Designing a minibinder against an HPt domain protein

The target is a protein containing a histidine phosphotransfer (HPt) domain. Its site is a mostly helical surface where hydrophobic side chains lie among acidic and small polar residues.

Target sequence: MADKHLDRDVLSALQEVMEDEYPTLLDTFLADSQERLSLLLKAGDAETLGATAHSFKGSCSNMGALRLAELCHELEQITRHATLKGVEQLVREINDEFALVRPLYEAERQRSMADKATVRRF

The starting binder, 69 residues long: SALRRFVRKLVEQPDEGFLRLLVQVFSPSSAERKREVAAILREYLDRGANPEAAARMREHFRDFLERNQ

Structure prediction before any mutation:
Amino acid sequence: MADKHLDRDVLSALQEVMEDEYPTLLDTFLADSQERLSLLLKAGDAETLGATAHSFKGSCSNMGALRLAELCHELEQITRHATLKGVEQLVREINDEFALVRPLYEAERQRSMADKATVRRF
Amino acid sequence: SALRRFVRKLVEQPDEGFLRLLVQVFSPSSAERKREVAAILREYLDRGANPEAAARMREHFRDFLERNQ
């Protein structure tokens, strides 16, 4: 229930793999997400919206942002049809969801830095 | 190793949005760490069963692989 916005099993696996680079991965994801969101807000055509939504869905899925990935998938599906009805609403929902998850990823970054410091102090 | 299993899965099912992140993530890493990652990438890209996926991966990591031999 609490993890529909953030899959902690995904993040745990990423931390194991990335080790010292894990905080950088989290920072990179947040910056890239902001850039993707800015492109969605500015886009005026189905091709740009679709390509951006597809890319953003991929990064969100792999980073455990489940609801955000779902919204990006829905946006991608809409852009495959002739009409762009509903695009503005979905982009707003994506914007709102990112605002919700950003502090969760920031907290995860802080947690990972505390873990690094603890391991080093033996 | 977890990194080796991760790279194997990545080569099998590359994702454009995720690859964009990964290319950037190792930029601040030590030279030794970068060479380790590059060596693992080369191993699985050379051995990959999916040539199209491997080609996409090589395109994204081209500069990284060249700089970290």
């Amino acid at each position: 229930m609490a993890d529909k916005h953030l899959d902690r099993d995904v993040l745990s696996a990423l931390q194991e793999v990335m080790e010292d680079e894990y905080p950088t991965l989290l920072d990179t994801f947040l910056a890239d997400s902001q850039e993707r969101l800015s492109l969605l807000l500015k886009a005026g055509d189905a091709e740009t919206l679709g390509a951006t939504a597809h890319s953003f869905k991929g990064s969100c899925s792999n980073m455990g942002a489940l609801r955000l990935a779902e919204l990006c998938h829905e946006l991608e599906q809409i852009t495959r049809h002739a009409t762009l009805k509903g695009v503005e609403q979905l982009v707003r929902e994506i914007n709102d969801e990112f605002a919700l998850v950003r502090p969760l990823y920031e907290a995860e970054r802080q947690r990972s830095m505390a873990d690094k410091a603890t391991v080093r102090r033996f | 190793s977890a990194l080796r299993r991760f790279v194997r899965k990545l080569v099998e099912q590359p994702d454009e949005g995720f690859l964009r992140l990964l290319v950037q993530v190792f930029s601040p890493s030590s030279a030794e760490r970068k060479r380790e990652v590059a060596a693992i990438l080369r191993e699985y890209l050379d051995r990959g069963a999916n040539p199209e996926a491997a080609a996409r991966m090589r395109e994204h990591f081209r500069d990284f692989l060249e700089r970290n031999q």

All structures here are computed, and the binding outcomes are judged from those models rather than measured. Each variant is built on the baseline, meaning the best design so far, and compared with it.

What happens when F6E, R20I, F26L and R33N are made together? In the starting binder, F6 touches target V17, and F26 touches target M18 and E21. Binder R20 forms a salt bridge with target D32 and a hydrogen bond with target S55, while binder R33 pairs with target E21. The variant is predicted to bind far more weakly and is dropped. Both salt bridges vanish, and binder L26 and N33 have no lasting contact. A few contacts appear elsewhere, but they probably cannot repay these losses.

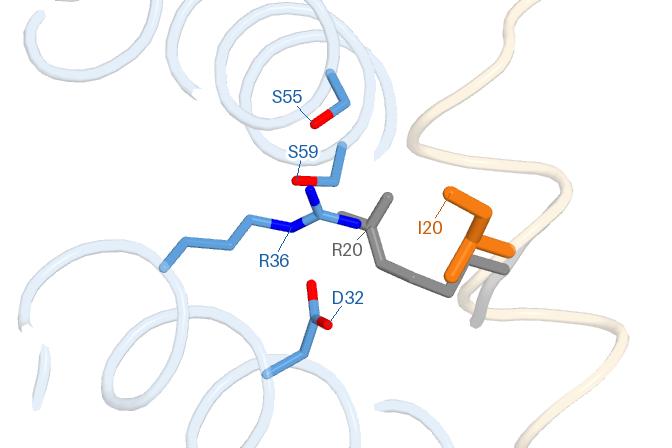
Binder R20I near target D32, R36, S55 and S59, with the old side chain gray, the new one orange and target residues blue. Throughout, dashed lines are the polar contacts of just the one model drawn; some don't hold up in repeat predictions, and the text doesn't count them.

What does R33A do on its own? It removes the arginine in binder helix 3 that pairs with target E21. The replacement is predicted to diminish binding greatly, so the baseline stays. Alanine does not reach the target, and the hydrogen bond from binder S29 to target E21 also goes, as does the contact of binder V25 with target M18. The salt bridge appears to anchor this end of the interface.

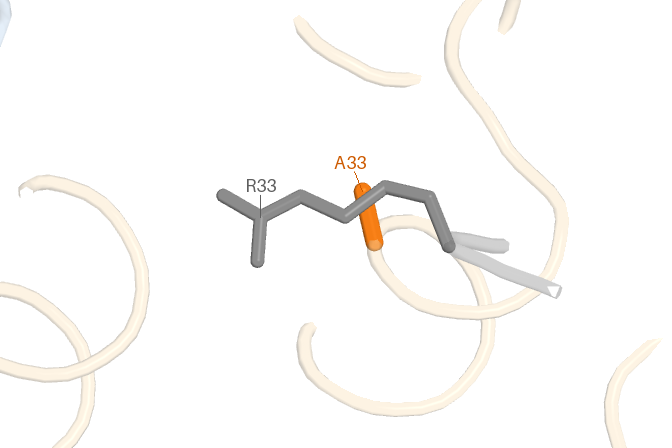
Binder R33A, with the old binder laid onto the new pose and no target residue near enough to draw.

How does the combination F6V, D15L and G17N fare? Binder F6 rests on target V17, loop residue D15 lies against target G58, and G17 in helix 2 grazes target S55 and S59. The variant is predicted to bind much more weakly and is set aside. The model finds no reliable placement for the binder, so contacts cannot show which replacement is responsible.

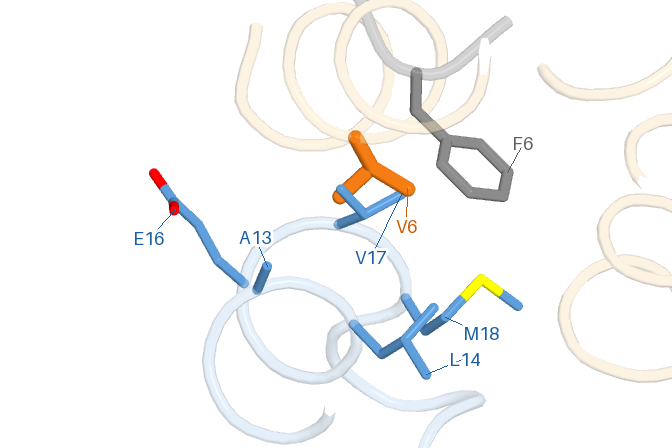
Binder F6V, laid onto the earlier design's pose, near target A13, L14, E16, V17 and M18.

What follows from S29A? This serine, in the loop after binder helix 2, forms a hydrogen bond with target E21. The replacement is predicted to boost binding and enters the baseline. Alanine packs against target E21, binder V25 adds a contact with target T24, and binder R33 gains a hydrogen bond to the backbone of target M18. Giving up the hydroxyl may let the neighbouring residues settle closer to the target.

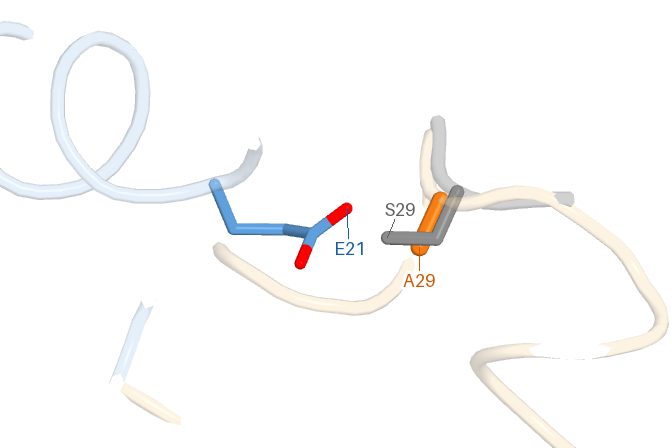
Binder S29A beside target E21.

What if F18E, L21Y and R33M come together? Binder F18 touches target N62, L21 sits among target L25, T28, F29, D32, S59 and M63, and R33 holds target E21. This variant is predicted to bind far more weakly and is not kept. No dependable pose emerges. Plausibly, tyrosine crowds the leucine's pocket and glutamate is a poor substitute for a nonpolar ring, while methionine cannot form a salt bridge.

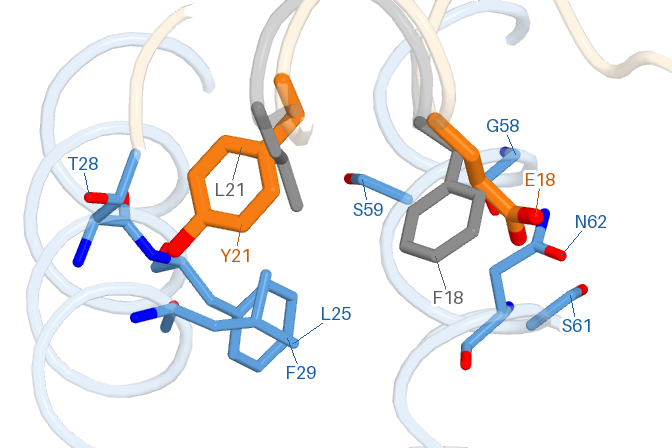
Binder L21Y and F18E, laid onto the earlier design's pose, near target L25, T28, F29, S59 and N62.

How does the binder respond to L45I? L45 lies in binder helix 3 and has no regular contact with the target. Predicted binding is essentially unchanged, and the baseline keeps leucine. Isoleucine also stays off the interface. Binder L21 loses its contact with target L25, apparently at little cost.

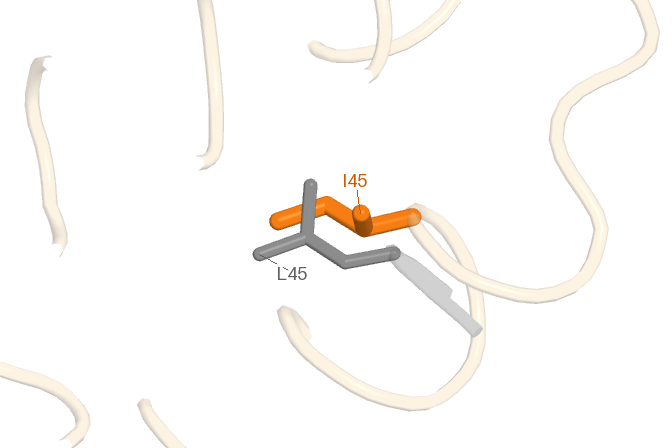
Binder L45I, with no target residue close enough to show.

What comes of G17S, Q24P and Q69P? Binder G17 lightly brushes target S55 and S59, Q24 leans on target T28, and the terminal Q69 is off the interface. The set is predicted to diminish binding and is discarded. The new serine forms a hydrogen bond to the backbone of target S55 and packs against target G58 and S59, but binder L21 loses target L25 and S59. Proline lacks the backbone NH that a helix uses, so it may distort helix 2; the serine could also be nudging that helix outward.

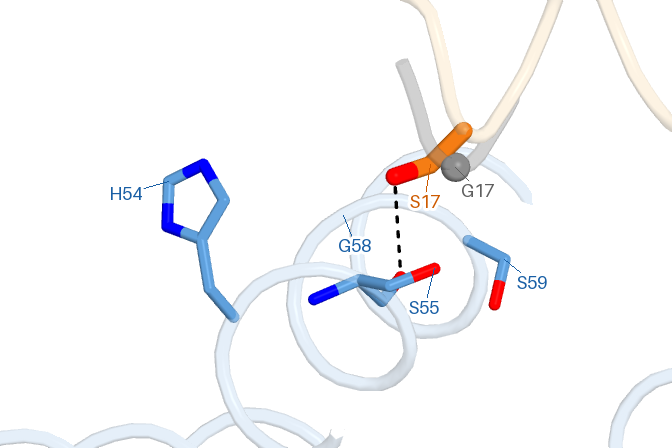
Binder G17S near target H54, S55, G58 and S59.

Where do L3E, G17N and L21V lead? Binder L3 only skims target V17, G17 lies close to target S55 and S59, and L21 fills the pocket around target F29. The variant is predicted to bind much more weakly, leaving the baseline as it is. Its pose is too uncertain to read. Valine may be too short for the pocket and asparagine too large for the glycine's place, but their effects cannot be separated.

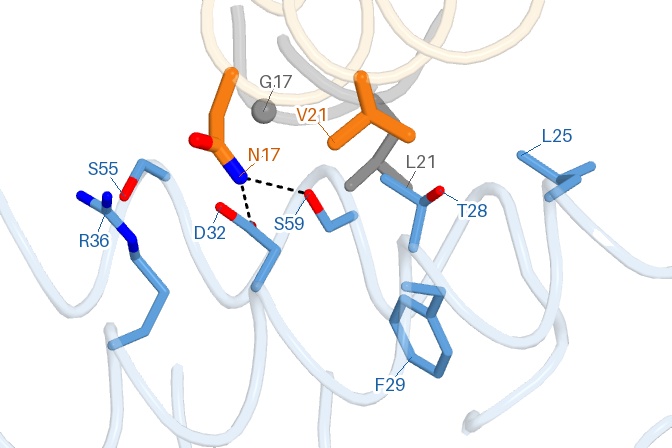
Binder L21V and G17N with target L25, T28, F29, D32, S55 and S59.

What is the effect of F18N alone? The phenylalanine, early in binder helix 2, lies against target N62. The replacement is predicted to diminish binding sharply and is not retained. The binder no longer has a convincing position on the target. Although the ring has just one steady partner, its bulk and nonpolar surface seem to matter, either to the interface or to the binder's own fold.

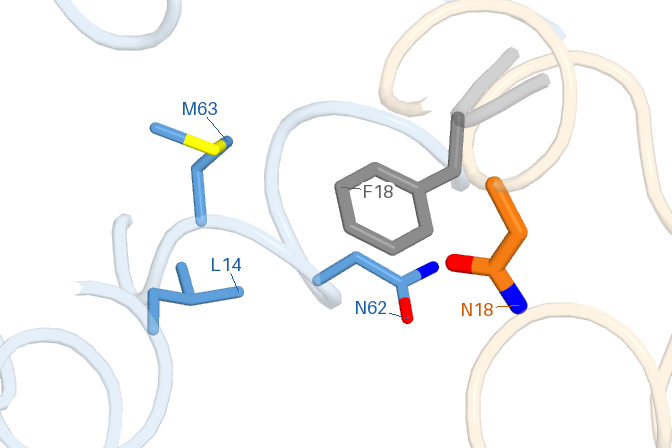
Binder F18N, laid onto the earlier design's pose, near target L14, N62 and M63.

What do R5E, K34R and A54V bring? The original residues lie in binder helices 1, 3 and 4, and none has a steady hold on the target. The variant is predicted to bind more tightly, and all three replacements join S29A in the baseline. The new side chains also stay off the target, and binder F26 loses its contact with target E21. The contacts do not explain the gain.

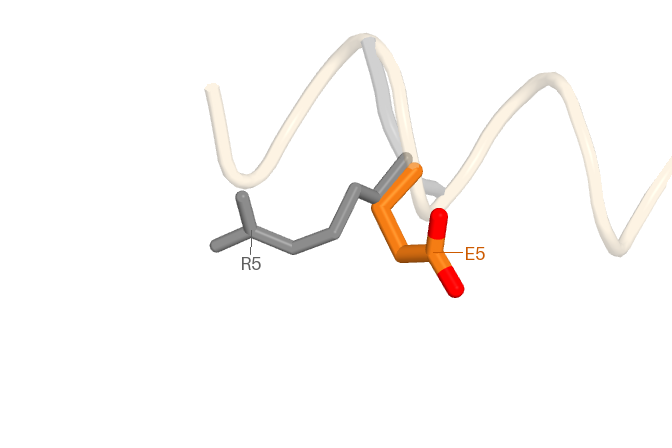
Binder R5E, with no target residue within drawing range.

How about Q13E? This glutamine sits in the loop between the binder's first two helices, without a regular target partner. The variant is predicted to bind about as tightly as the baseline and is not adopted. Glutamate finds no partner either, which probably explains why the added charge matters little.

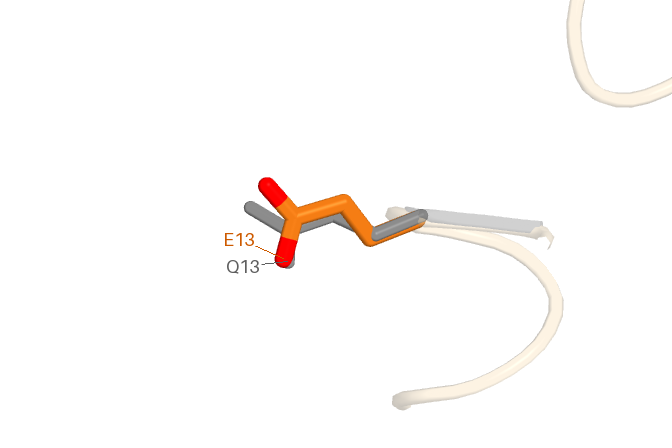
Binder Q13E, with no target residue near enough to appear.

What does F18Y do? It adds a hydroxyl to the binder ring that touches target N62. The variant is predicted to bind more weakly, so phenylalanine stays. Tyrosine keeps target N62 and also reaches target L14, but binder R20 loses its hydrogen bond to target S55. Taken with F18N, this suggests that the position prefers a nonpolar ring, and that keeping the ring softens the cost of added polarity.

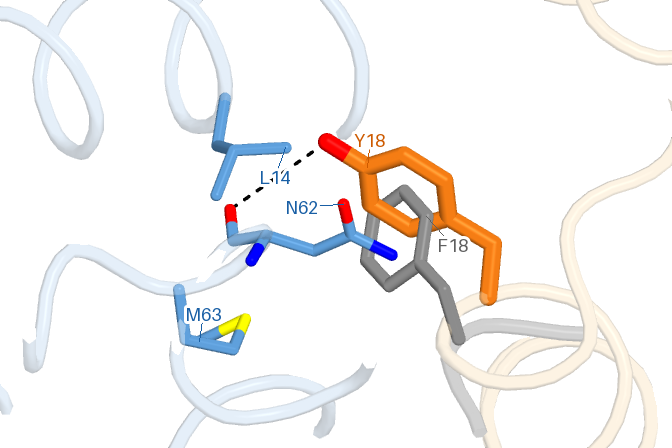
Binder F18Y near target L14, N62 and M63.

What happens with G17T, F18T and L21H? All lie in binder helix 2, where G17 skims target S55 and S59, F18 meets target N62, and L21 occupies the pocket. Together they are predicted to diminish binding greatly, and none is kept. There is no trustworthy pose to inspect. Losing the ring and placing a polar histidine in a largely hydrophobic pocket are both likely burdens.

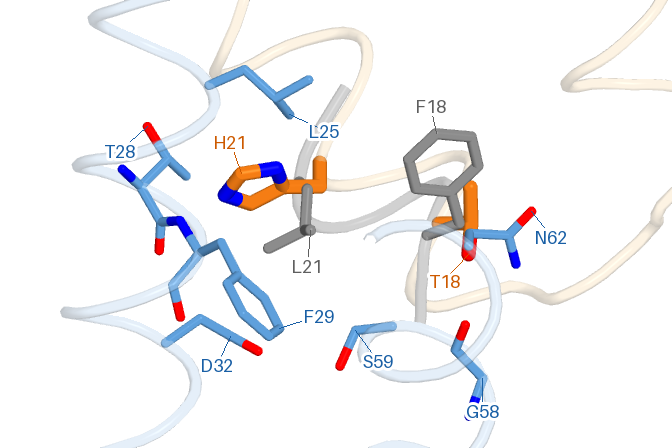
Binder L21H and F18T, laid onto the earlier design's pose, near target L25, T28, F29, D32, S59 and N62.

How do R4E, G17P, L22I and E59Q play out? Binder R4 and E59 are off the interface, G17 just reaches target S55 and S59, and L22 brushes target M18. The variant is predicted to bind far more weakly and is dropped. Proline packs against target S55 and isoleucine against target M18, yet binder R20 loses its salt bridge to target D32 and its packing with target R36. The proline may shift the start of helix 2, costing a charge pair that the extra packing does not replace.

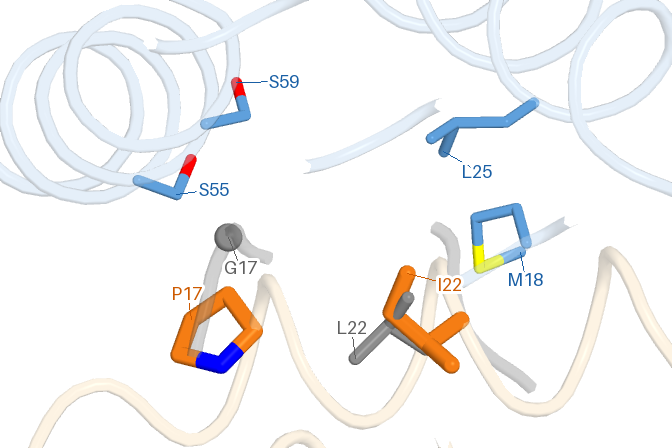
Binder G17P and L22I with target M18, L25, S55 and S59.

What results from S30P, E32A, A49T and R56I? Binder S30 and A49 are in loops, E32 is in helix 3 and R56 in helix 4, all without steady target contact. The set is predicted to boost binding, and all four pass into the baseline. The only new contact is a faint one between binder P30 and target E21, so the interface offers little explanation. Proline might stiffen the loop, and removing binder E32 might ease repulsion from the acidic site, but neither is tested alone.

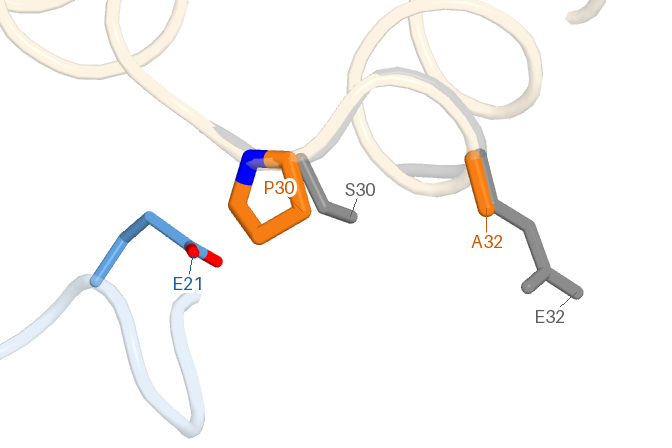
Binder S30P and E32A near target E21.

What if the binder takes A2Y, L21N and V25T? Its A2 touches target E16 and V17, L21 sits in the pocket, and V25 covers target M18, E21, T24, L25 and T28. The variant is predicted to bind much more weakly and is set aside. The tyrosine lies on target S12 and A13, the asparagine has only a hydrogen bond to target S59, and the threonine keeps only target L25. Making two central side chains polar probably undoes the hydrophobic core of the interface.

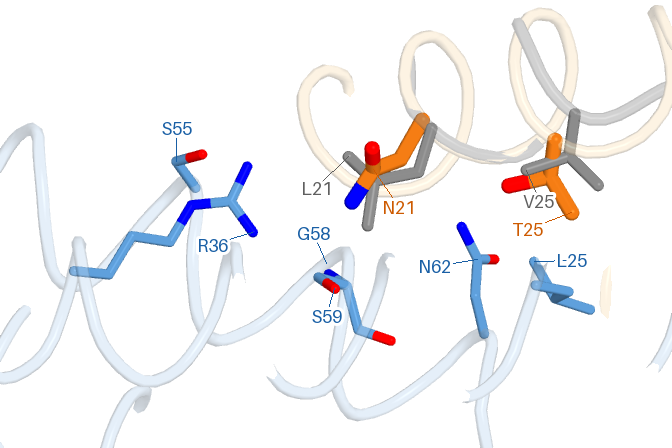
Binder L21N and V25T, with the old binder laid onto the new pose, near target L25, R36, S55, G58, S59 and N62.

How does a variant with L3R, D15N, L21F and R33I compare? Binder L3 grazes target V17, D15 touches target G58, L21 reaches target M63 among its pocket partners, and R33 binds target E21 and the backbone of target V17 and M18. It is predicted to bind far more weakly, and the baseline holds. Binder R3 and N15 gain hydrogen bonds to the target backbone, and phenylalanine keeps every pocket contact except target M63. Isoleucine hardly reaches target E21. Given R33A, losing the arginine is a likely cause, so phenylalanine cannot be judged separately.

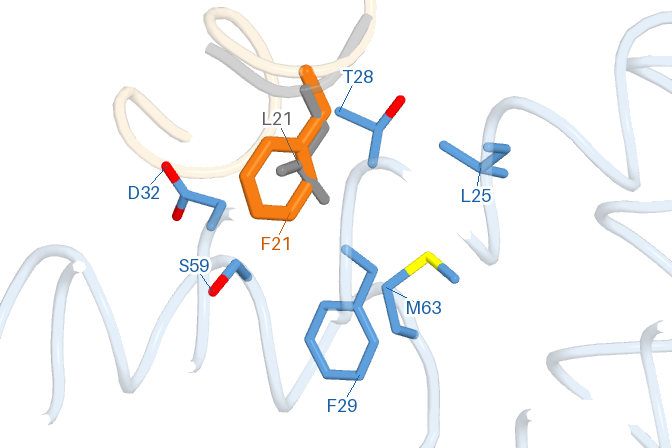
Binder L21F among target L25, T28, F29, D32, S59 and M63.

What does L21S do by itself? The binder's leucine contacts target L25, T28, F29, D32, S59 and M63. The replacement is predicted to diminish binding greatly and is rejected. Serine only grazes target T28 and D32, and neighbouring binder R20 loses its hydrogen bond to target S55 and its packing with target R36. A small polar side chain apparently leaves the pocket empty and loosens the contacts beside it.

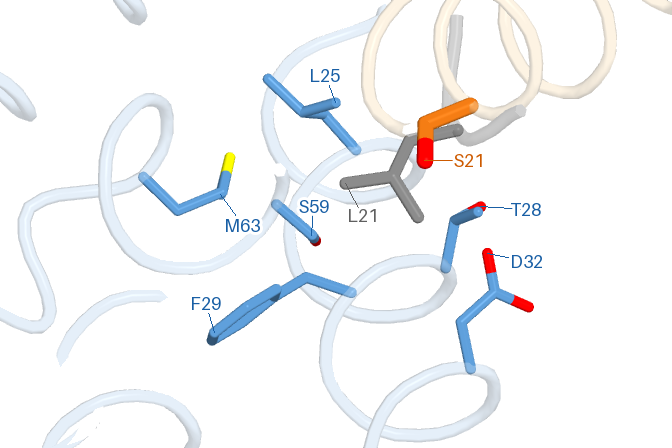
Binder L21S among target L25, T28, F29, D32, S59 and M63.

The best design overall carries R5E, S29A, S30P, E32A, K34R, A49T, A54V and R56I. It is predicted to bind far more tightly than the starting binder, and its interface is modelled with confidence.

Its sequence: SALREFVRKLVEQPDEGFLRLLVQVFSPAPAARRREVAAILREYLDRGTNPEAVAIMREHFRDFLERNQ

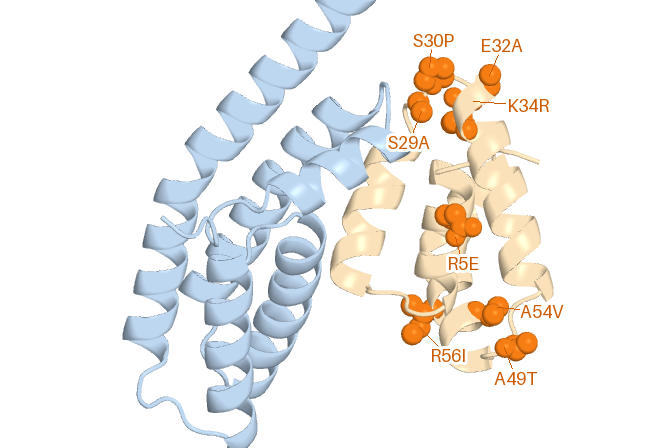
The whole final complex, with the target pale blue, the binder pale orange and side chains that differ from the start as orange spheres.

The predictions favor a binder whose helix 2 presents nonpolar side chains to this target. Leucine at binder position 21 fills the pocket lined by target L25, F29 and M63, and phenylalanine at 18 lies against target N62. Binder L22, V25 and F26 cover target M18, while binder A2 and F6 add packing on target V17 from helix 1. Two binder arginines flank this core, R20 pairing with target D32 and R33 with target E21, and alanine is preferred to serine at binder position 29.

The models argue against making binder positions 18 or 21 polar and against removing R33. Variants that replace binder G17, break the R20 salt bridge or put proline in helix 2 also fare poorly, although that evidence comes only from combined replacements. The predicted gains come from leaving the central residues intact and changing the loop beside target E21 and positions outside the interface.